Q: What chemical problem does this site pose for a binder?

A: The target is a DUF2924 domain-containing protein from Acetobacteraceae. The site mixes small nonpolar side chains with arginines, across a helical face, neighbouring strands and a proline-rich loop. A binder has to cover the greasy patches while accommodating the positive charges beside them. All structures and outcomes here are computed, not measured.

Q: The binder is a nanobody, and both chains are numbered sequentially, without an antibody scheme.

Target: MGSMRKTPAGLRADASPPPSRLLRRRVARLARAVRERRALELLYGGAWRVVHPHAIGRMGTGRIGLLTWQTAGLARGPGDPGEGWRMFDVARIGATRALRAHFAPRPRGGPAWTAGIGAPVAEVPSRDEALSAAPAEA

Starting nanobody: DVQLVESGGGVVQPGGSLRLSCVASGYTDGIFETGWYRQAPGKEREKVAHIAVDGFTKYADSAKGRFTISRDESKNTVYLQMNSLRPEDTAAYYCRAFDLWRNREYWGQGTLVTVSS

Modelled complex:
């Protein structure tokens, strides 16, 4: 019988507790936003951000991550415009709000993509793949 | 652990239809994506259809327009509706599930589909 932890923020054993209902719903919503190329507002670290979610999946740490291009929100320091690639720990996101706007995927690059999501559960489709697999633009 | 059991295979004439079922049991409360794969004799296993954690579906070119994957979460069951079957669809069909939460992959034992005159 392997050890069991009550919270997903800690270590997980083979018989670890199931994800909370909230976390399951959030993962599904974020995966949809990724596939639909839908812009989001998300609350993280006490600050709201506007992001373009590009991928969601398991990070090397074992936690679920959301790789985004942040278009607005908290800058990392003086001179930083606050725009760029950001990896968010999905369990630590306070709230999310889907926006009506859609985005064009940005090219891969930078440390966030290098640190990466190994096998993403969802990743932005190519233009051709999106047209063949999803409904036409609304 | 999760156990996957496929059913619904059989022998059918070209142009016919079959519905495959994949029933999951055990620790089914993770965050799952599920797919159907097939392997014809002497060939490599290939993905046929996929349903993601958010319900998004994707199909191999050979299956588009003819096959439909669907999920009934209340029954822990994933289906593959196969219409307009062709002799080249003859294969063993396998259900695969991946639990993102536990980082575990599961396979069923397969169900045989034979399409012949």
């Amino acid at each position: 019988m392997g050890s069991m932890r009550k919270t997903p923020a800690g270590l997980r054993a083979d018989a670890s507790p199931p994800p909370s209902r909230l976390l399951r719903r959030r993962v599904a919503r974020l995966a949809r936003a990724v596939r639909e190329r839908r812009a989001l507002e998300l609350l993280y670290g006490g600050a709201w951000r506007v992001v373009h979610p590009h991928a969601i999946g398991r990070m090397g740490t074992g936690r679920i991550g959301l790789l985004t291009w942040q278009t607005a929100g908290l800058a990392r320091g003086p001179g930083d415009p606050g725009e760029g690639w950001r990896m968010f720990d999905v369990a630590r996101i306070g709230a999310t709000r889907a926006l009506r706007a859609h985005f064009a995927p940005r090219p891969r690059g930078g440390p966030a993509w290098t640190a990466g999501i190994g096998a993403p559960v969802a990743e932005v489709p190519s233009r051709d793949e999106a047209l063949s697999a999803a409904p036409a633009e609304a | 652990d999760v156990q996957l059991v496929e059913s619904g295979g059989g022998v059918v004439q070209p142009g016919g239809s079959l519905r495959l079922s994949c029933v999951a049991s055990g620790y089914t409360d993770g965050i799952f994506e599920t797919g159907w794969y097939r392997q014809a004799p002497g060939k490599e296993r290939e993905k046929v259809a996929h349903i993601a954690v958010d319900g998004f579906t994707k199909y191999a070119d050979s299956a588009k327009g003819r096959f439909t994957i669907s999920r009934d979460e209340s029954k822990n069951t994933v289906y593959l509706q196969m219409n307009s079957l062709r002799p080249e669809d003859t294969a063993a069909y396998y259900c695969r599930a991946f639990d993102l939460w536990r980082n575990r992959e599961y396979w069923g034992q397969g169900t045989l589909v034979t399409v012949s005159s």

What does the mutation I31L do in CDR1?

A: The binder's Ile31 rests against the target's Pro19, Arg24 and Val27. With leucine, predicted affinity falls sharply, and no reliable pose emerges. The two are equally large and similarly greasy, so the position of the branch probably matters, for either fit or loop shape.

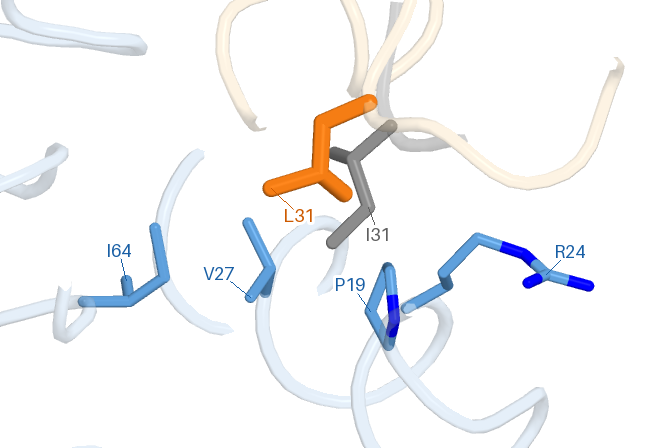
I31L is shown near target Pro19, Arg24 and Val27, with the old side chain gray, the new one orange and target residues blue. Each close-up shows one of several predicted models, with close polar atoms joined by dashes; only those that persist from model to model count as bonds in the text.

Q: What about D54V+K58H in CDR2?

A: The binder's Asp54 touches target Ala28, Ala31 and Arg32, hydrogen-bonds with Arg32 and forms a salt bridge to Arg35. Binder Lys58 pairs with target Glu129. The variant is far less likely to bind, by the model, and has no dependable placement. Losing both charge pairings is a plausible cause, though their shares cannot be separated.

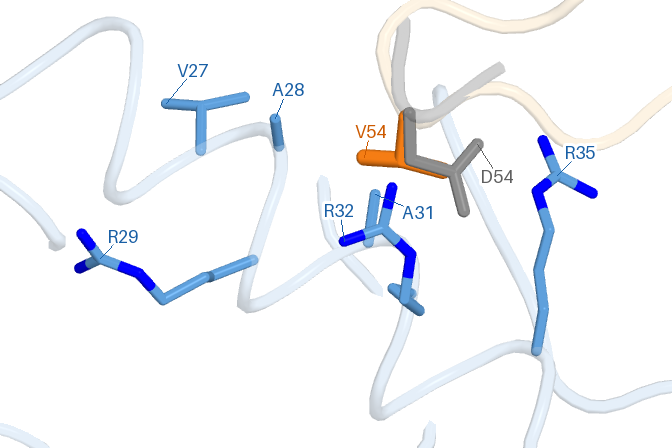
D54V is overlaid on the earlier pose, near target Ala28, Ala31, Arg32 and Arg35.

Q: And V53I?

A: The binder's Val53 lies against target Val121. The modelled interface improves, and this becomes the running best. In a shifted pose, Ile53 meets target Ala31, while binder Phe98 takes up Val121 and Trp101 leans on target Pro17. Binder Asp54 leaves Ala31, and Arg104 loses its salt bridge to target Asp14. The extra carbon may help fill the space beside the helix.

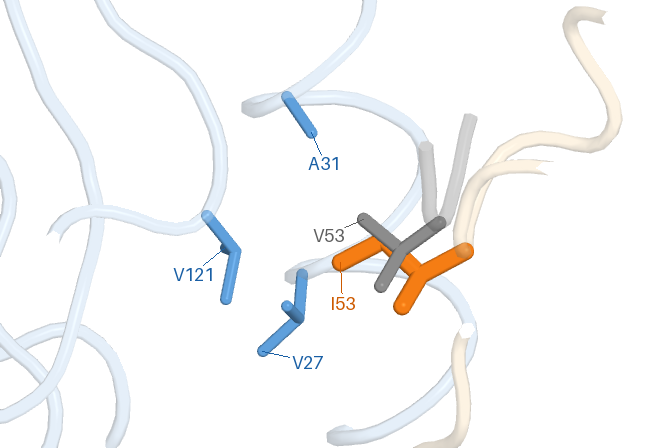
V53I is shown with target Val27, Ala31 and Val121.

Q: With Ile53 carried forward, how does F56T+N103Y fare?

A: The binder's Phe56 lies against target Arg35, and its Asn103 against target Arg58. The pair is predicted to destabilize the complex severely, leaving the pose uncertain. Threonine lacks the flat ring that suits an arginine neighbour, and tyrosine may crowd Arg58; either could be responsible.

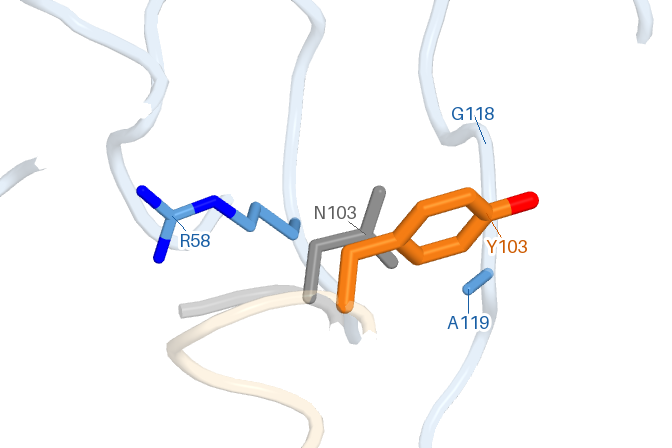
N103Y is shown with target Arg58, Gly118 and Ala119.

Q: What happens with F56T+W101F?

A: Besides the Phe56 contact with target Arg35, this alters the binder's Trp101 in CDR3. That residue touches target Pro17, Pro18, Pro19, Leu23 and Ile64, and hydrogen-bonds to the Pro17 backbone and, through its own backbone, to Arg58. The variant underperforms badly in silico, with no trustworthy pose. Phenylalanine covers less surface and lacks the indole NH, but Thr56 may contribute too.

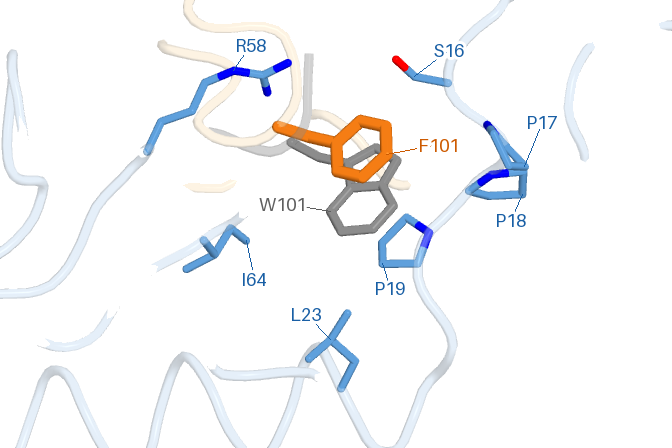
W101F is overlaid on the earlier pose, among target Pro17, Pro18, Pro19, Leu23 and Ile64.

Q: How about D29E+D54L?

A: The binder's Asp29 touches target Pro18 and makes a backbone hydrogen bond to Arg24. Its Asp54 sits by target Ala28 and Arg32 and pairs with Arg35. The modelled interface deteriorates greatly, and no clear arrangement is found. Leucine cannot form the salt bridge, a likely cost, although the longer glutamate could also disturb CDR1.

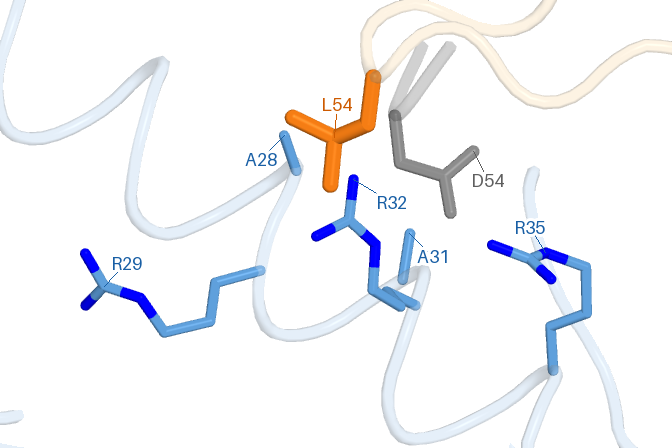
D54L is overlaid on the earlier pose, near target Ala28, Arg32 and Arg35.

Q: What does F32W+R102Y do?

A: The binder's Phe32 has no consistent target contact, while its Arg102 now forms a salt bridge with target Asp14. Predicted affinity falls steeply. Trp32 reaches target Val27, Ala28, Ala31 and Val121, and Tyr102 meets target Arg12 and Ala15. However, the pose moves: binder Asp29 leaves Pro18, and Ile31 leaves Pro19 and Arg24. The new contacts apparently cannot repay these losses and the missing salt bridge.

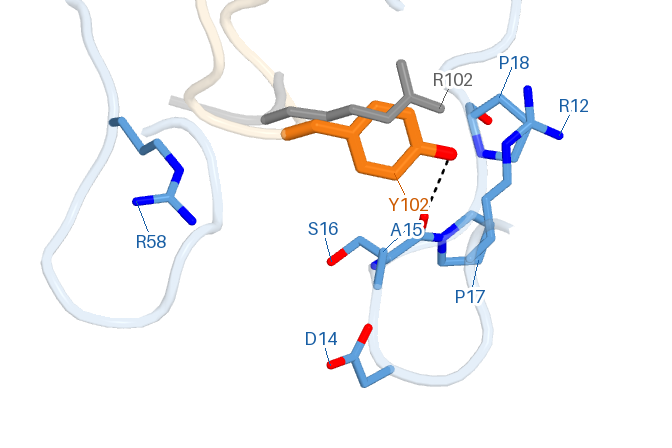
R102Y is shown with target Arg12, Asp14 and Ala15.

Q: And G30D+F32L?

A: The binder's Gly30 hydrogen-bonds through its backbone to target Arg24, and Phe32 has no regular partner. By the model, this variant is much less likely to bind, and its position is unresolved. Aspartate might strain the loop, or leucine might support it less well than the ring does.

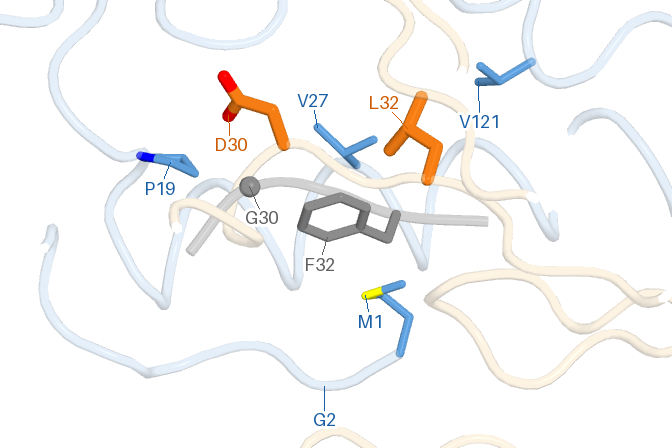
G30D+F32L is overlaid on the earlier pose, with target Pro19, Val27 and Val121.

Q: What about G30S alone?

A: This again replaces the glycine whose backbone bonds to target Arg24. Predicted affinity is essentially unchanged, and the running best keeps Gly30. Ser30 only grazes target Pro19 and Arg24. As the pose shifts, binder Asp54 gains contact with target Ala31 and Arg35, while binder Phe98, Leu100 and Trp101 lose target Val121, Gly57 and Pro17, respectively. A small side chain seems to fit, with gains and losses cancelling.

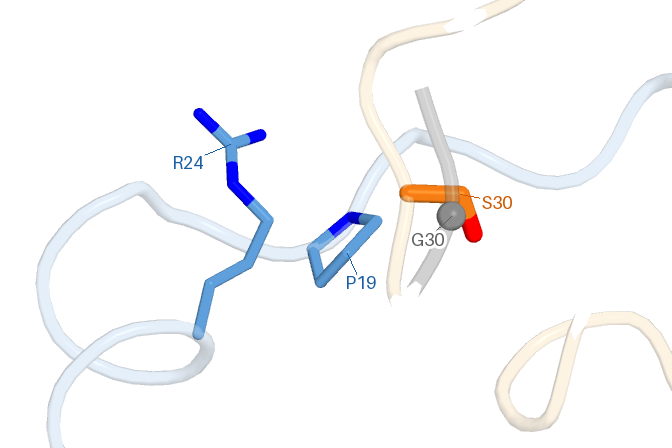
G30S is shown with target Pro19 and Arg24.

Q: How does I53V+F56T turn out?

A: The binder's Ile53 touches target Ala31, and its Phe56 touches target Arg35. The combination is predicted to destabilize the complex strongly and yields no credible pose. It undoes the earlier gain, but the starting design holds a pose with Val53, so suspicion also falls on Thr56.

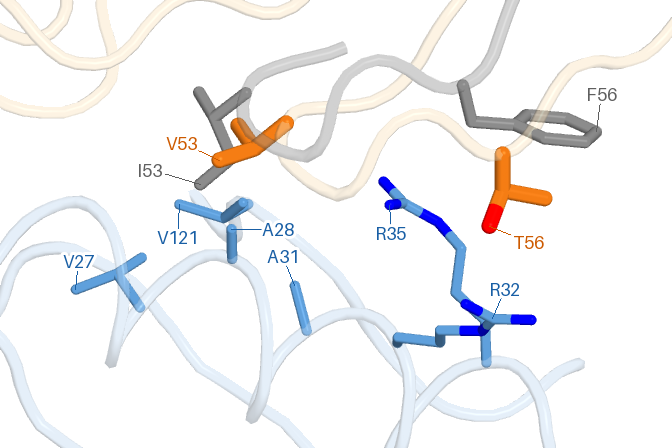
I53V+F56T is shown with target Ala31, Arg35 and Val121.

Q: What does R102N do?

A: The binder's Arg102 pairs with target Asp14. Asparagine underperforms by a wide margin in silico, without settling into a convincing pose. Like tyrosine earlier, it is neutral, which suggests that the positive charge matters in this design.

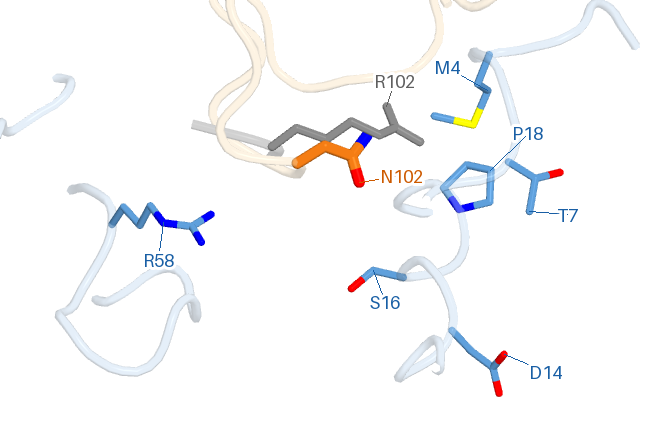
R102N is shown with target Asp14, Ser16 and Pro18.

Q: And E33P?

A: The binder's Glu33 just brushes target Val121. The modelled interface deteriorates drastically, and the placement becomes unreliable. So faint a contact does not explain that. Proline removes a backbone NH and restricts the chain, perhaps distorting the end of CDR1.

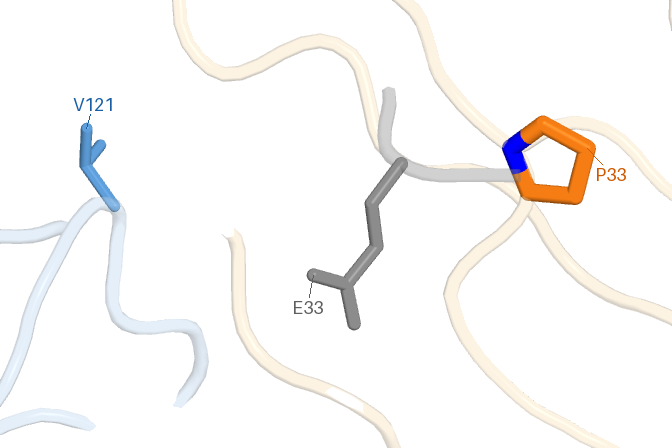
E33P is shown with target Val121.

Q: What happens with G30R?

A: The binder's Gly30 supplies its backbone hydrogen bond to target Arg24. With arginine, predicted affinity falls a long way and no firm pose remains. Since serine is tolerated and the aspartate variant is not, the likely limit is room for a larger or charged side chain.

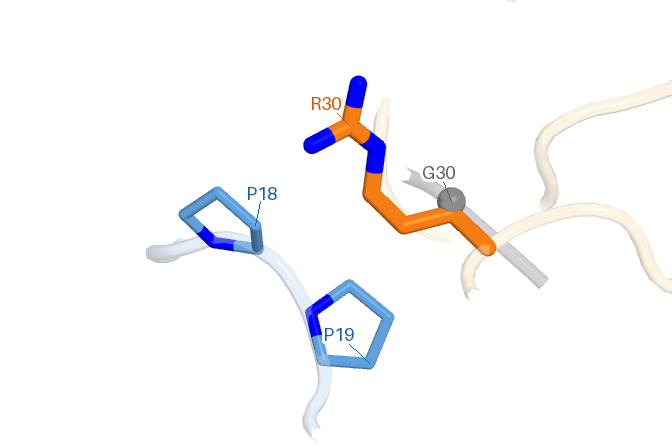
G30R is shown with target Pro18 and Pro19.

Q: How does Y27D+F56Y fare?

A: The binder's Tyr27 makes only glancing contact with target Asp14, and its Phe56 lies against target Arg35. The pair is predicted to stabilize the complex, and both mutations enter the running best. Asp27 has no lasting target contact, and Tyr56 stays against Arg35. The pose shifts, bringing binder Phe32 onto target Val27 and Ala31. Binder Ile31 gives up its nonpolar contacts with Pro19, Arg24 and Val27 but gains a backbone hydrogen bond to Arg24. The benefit may be indirect, through a repositioned CDR1.

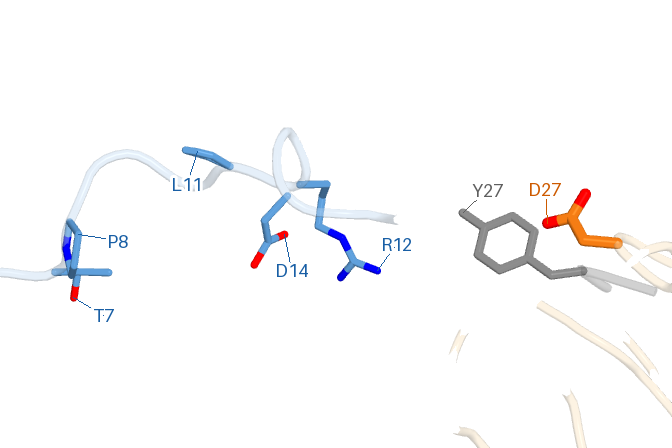
Y27D is shown with target Leu11, Arg12 and Asp14.

Q: From there, what does the reversal Y56F do?

A: The binder's Tyr56 rests on target Arg35. The variant performs about equally in silico, so the running best retains tyrosine. Phe56 makes the same contact, and binder Trp101 adds a backbone hydrogen bond with target Ser16. The hydroxyl appears dispensable, which points to Y27D as the main source of the previous step's gain.

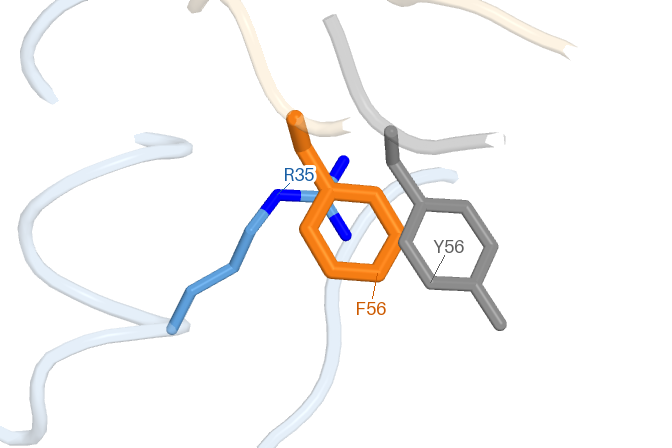
Y56F is shown with target Arg35.

Q: What about D54Q+Y56Q?

A: The binder's Asp54 touches target Ala28 and pairs with Arg35, which binder Tyr56 also contacts. The model finds the variant far less likely to bind and cannot place it with confidence. Glutamines offer neither a negative charge nor an aromatic face, so Arg35 probably loses both kinds of partner at once.

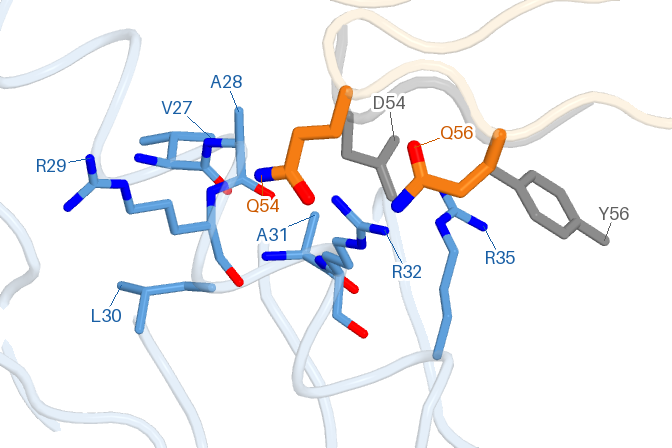
D54Q+Y56Q is overlaid on the earlier pose, near target Ala28, Arg32 and Arg35.

Q: Which design is best overall?

A: The one carrying Y27D+V53I+F56Y. Its predicted affinity is far above that of the start, although the modelled interface is only moderately certain.

Final nanobody: DVQLVESGGGVVQPGGSLRLSCVASGDTDGIFETGWYRQAPGKEREKVAHIAIDGYTKYADSAKGRFTISRDESKNTVYLQMNSLRPEDTAAYYCRAFDLWRNREYWGQGTLVTVSS

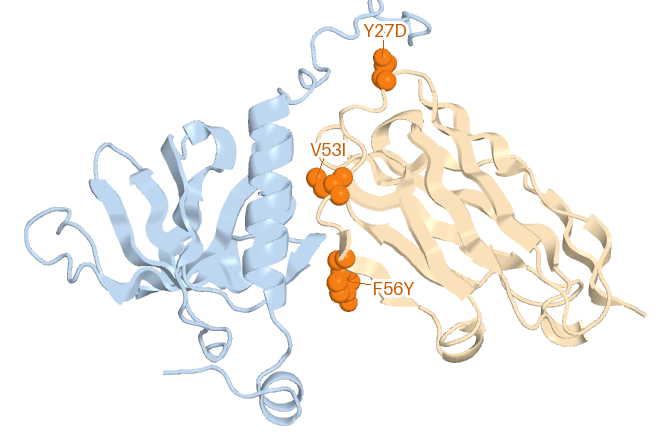
The whole final complex is shown, with the target pale blue, the binder pale orange and the side chains that differ from the start as orange spheres.

Q: What does this target want from a binder?

A: The predictions favor a nonpolar centre with complementary charge at its edge. In CDR3, binder Trp101 spreads over target Pro19, Leu23, Arg24, Val27 and Ile64, while Leu100 and Phe98 cover Val121. The backbones of Leu100 and Trp101 hydrogen-bond to target Arg58. Along the target helix, binder Phe32 meets Val27 and Ala31, and Ile53, preferred to valine, ends up against Arg24 and Ala28.

Target Arg35 appears to want an acid at binder position 54 and an aromatic ring, phenylalanine or tyrosine, at 56. The evidence against removing these, or Trp101, comes only from paired mutations.

In CDR1, whose backbone bonds to target Arg24, the predictions favor aspartate at 27, glycine or serine at 30 and isoleucine at 31. They argue against arginine at 30, leucine at 31 and proline at 33. They also favor keeping binder Arg102 in CDR3, though its salt bridge is absent from the final model. Extra bulk is best avoided when its new contacts come at the cost of established ones.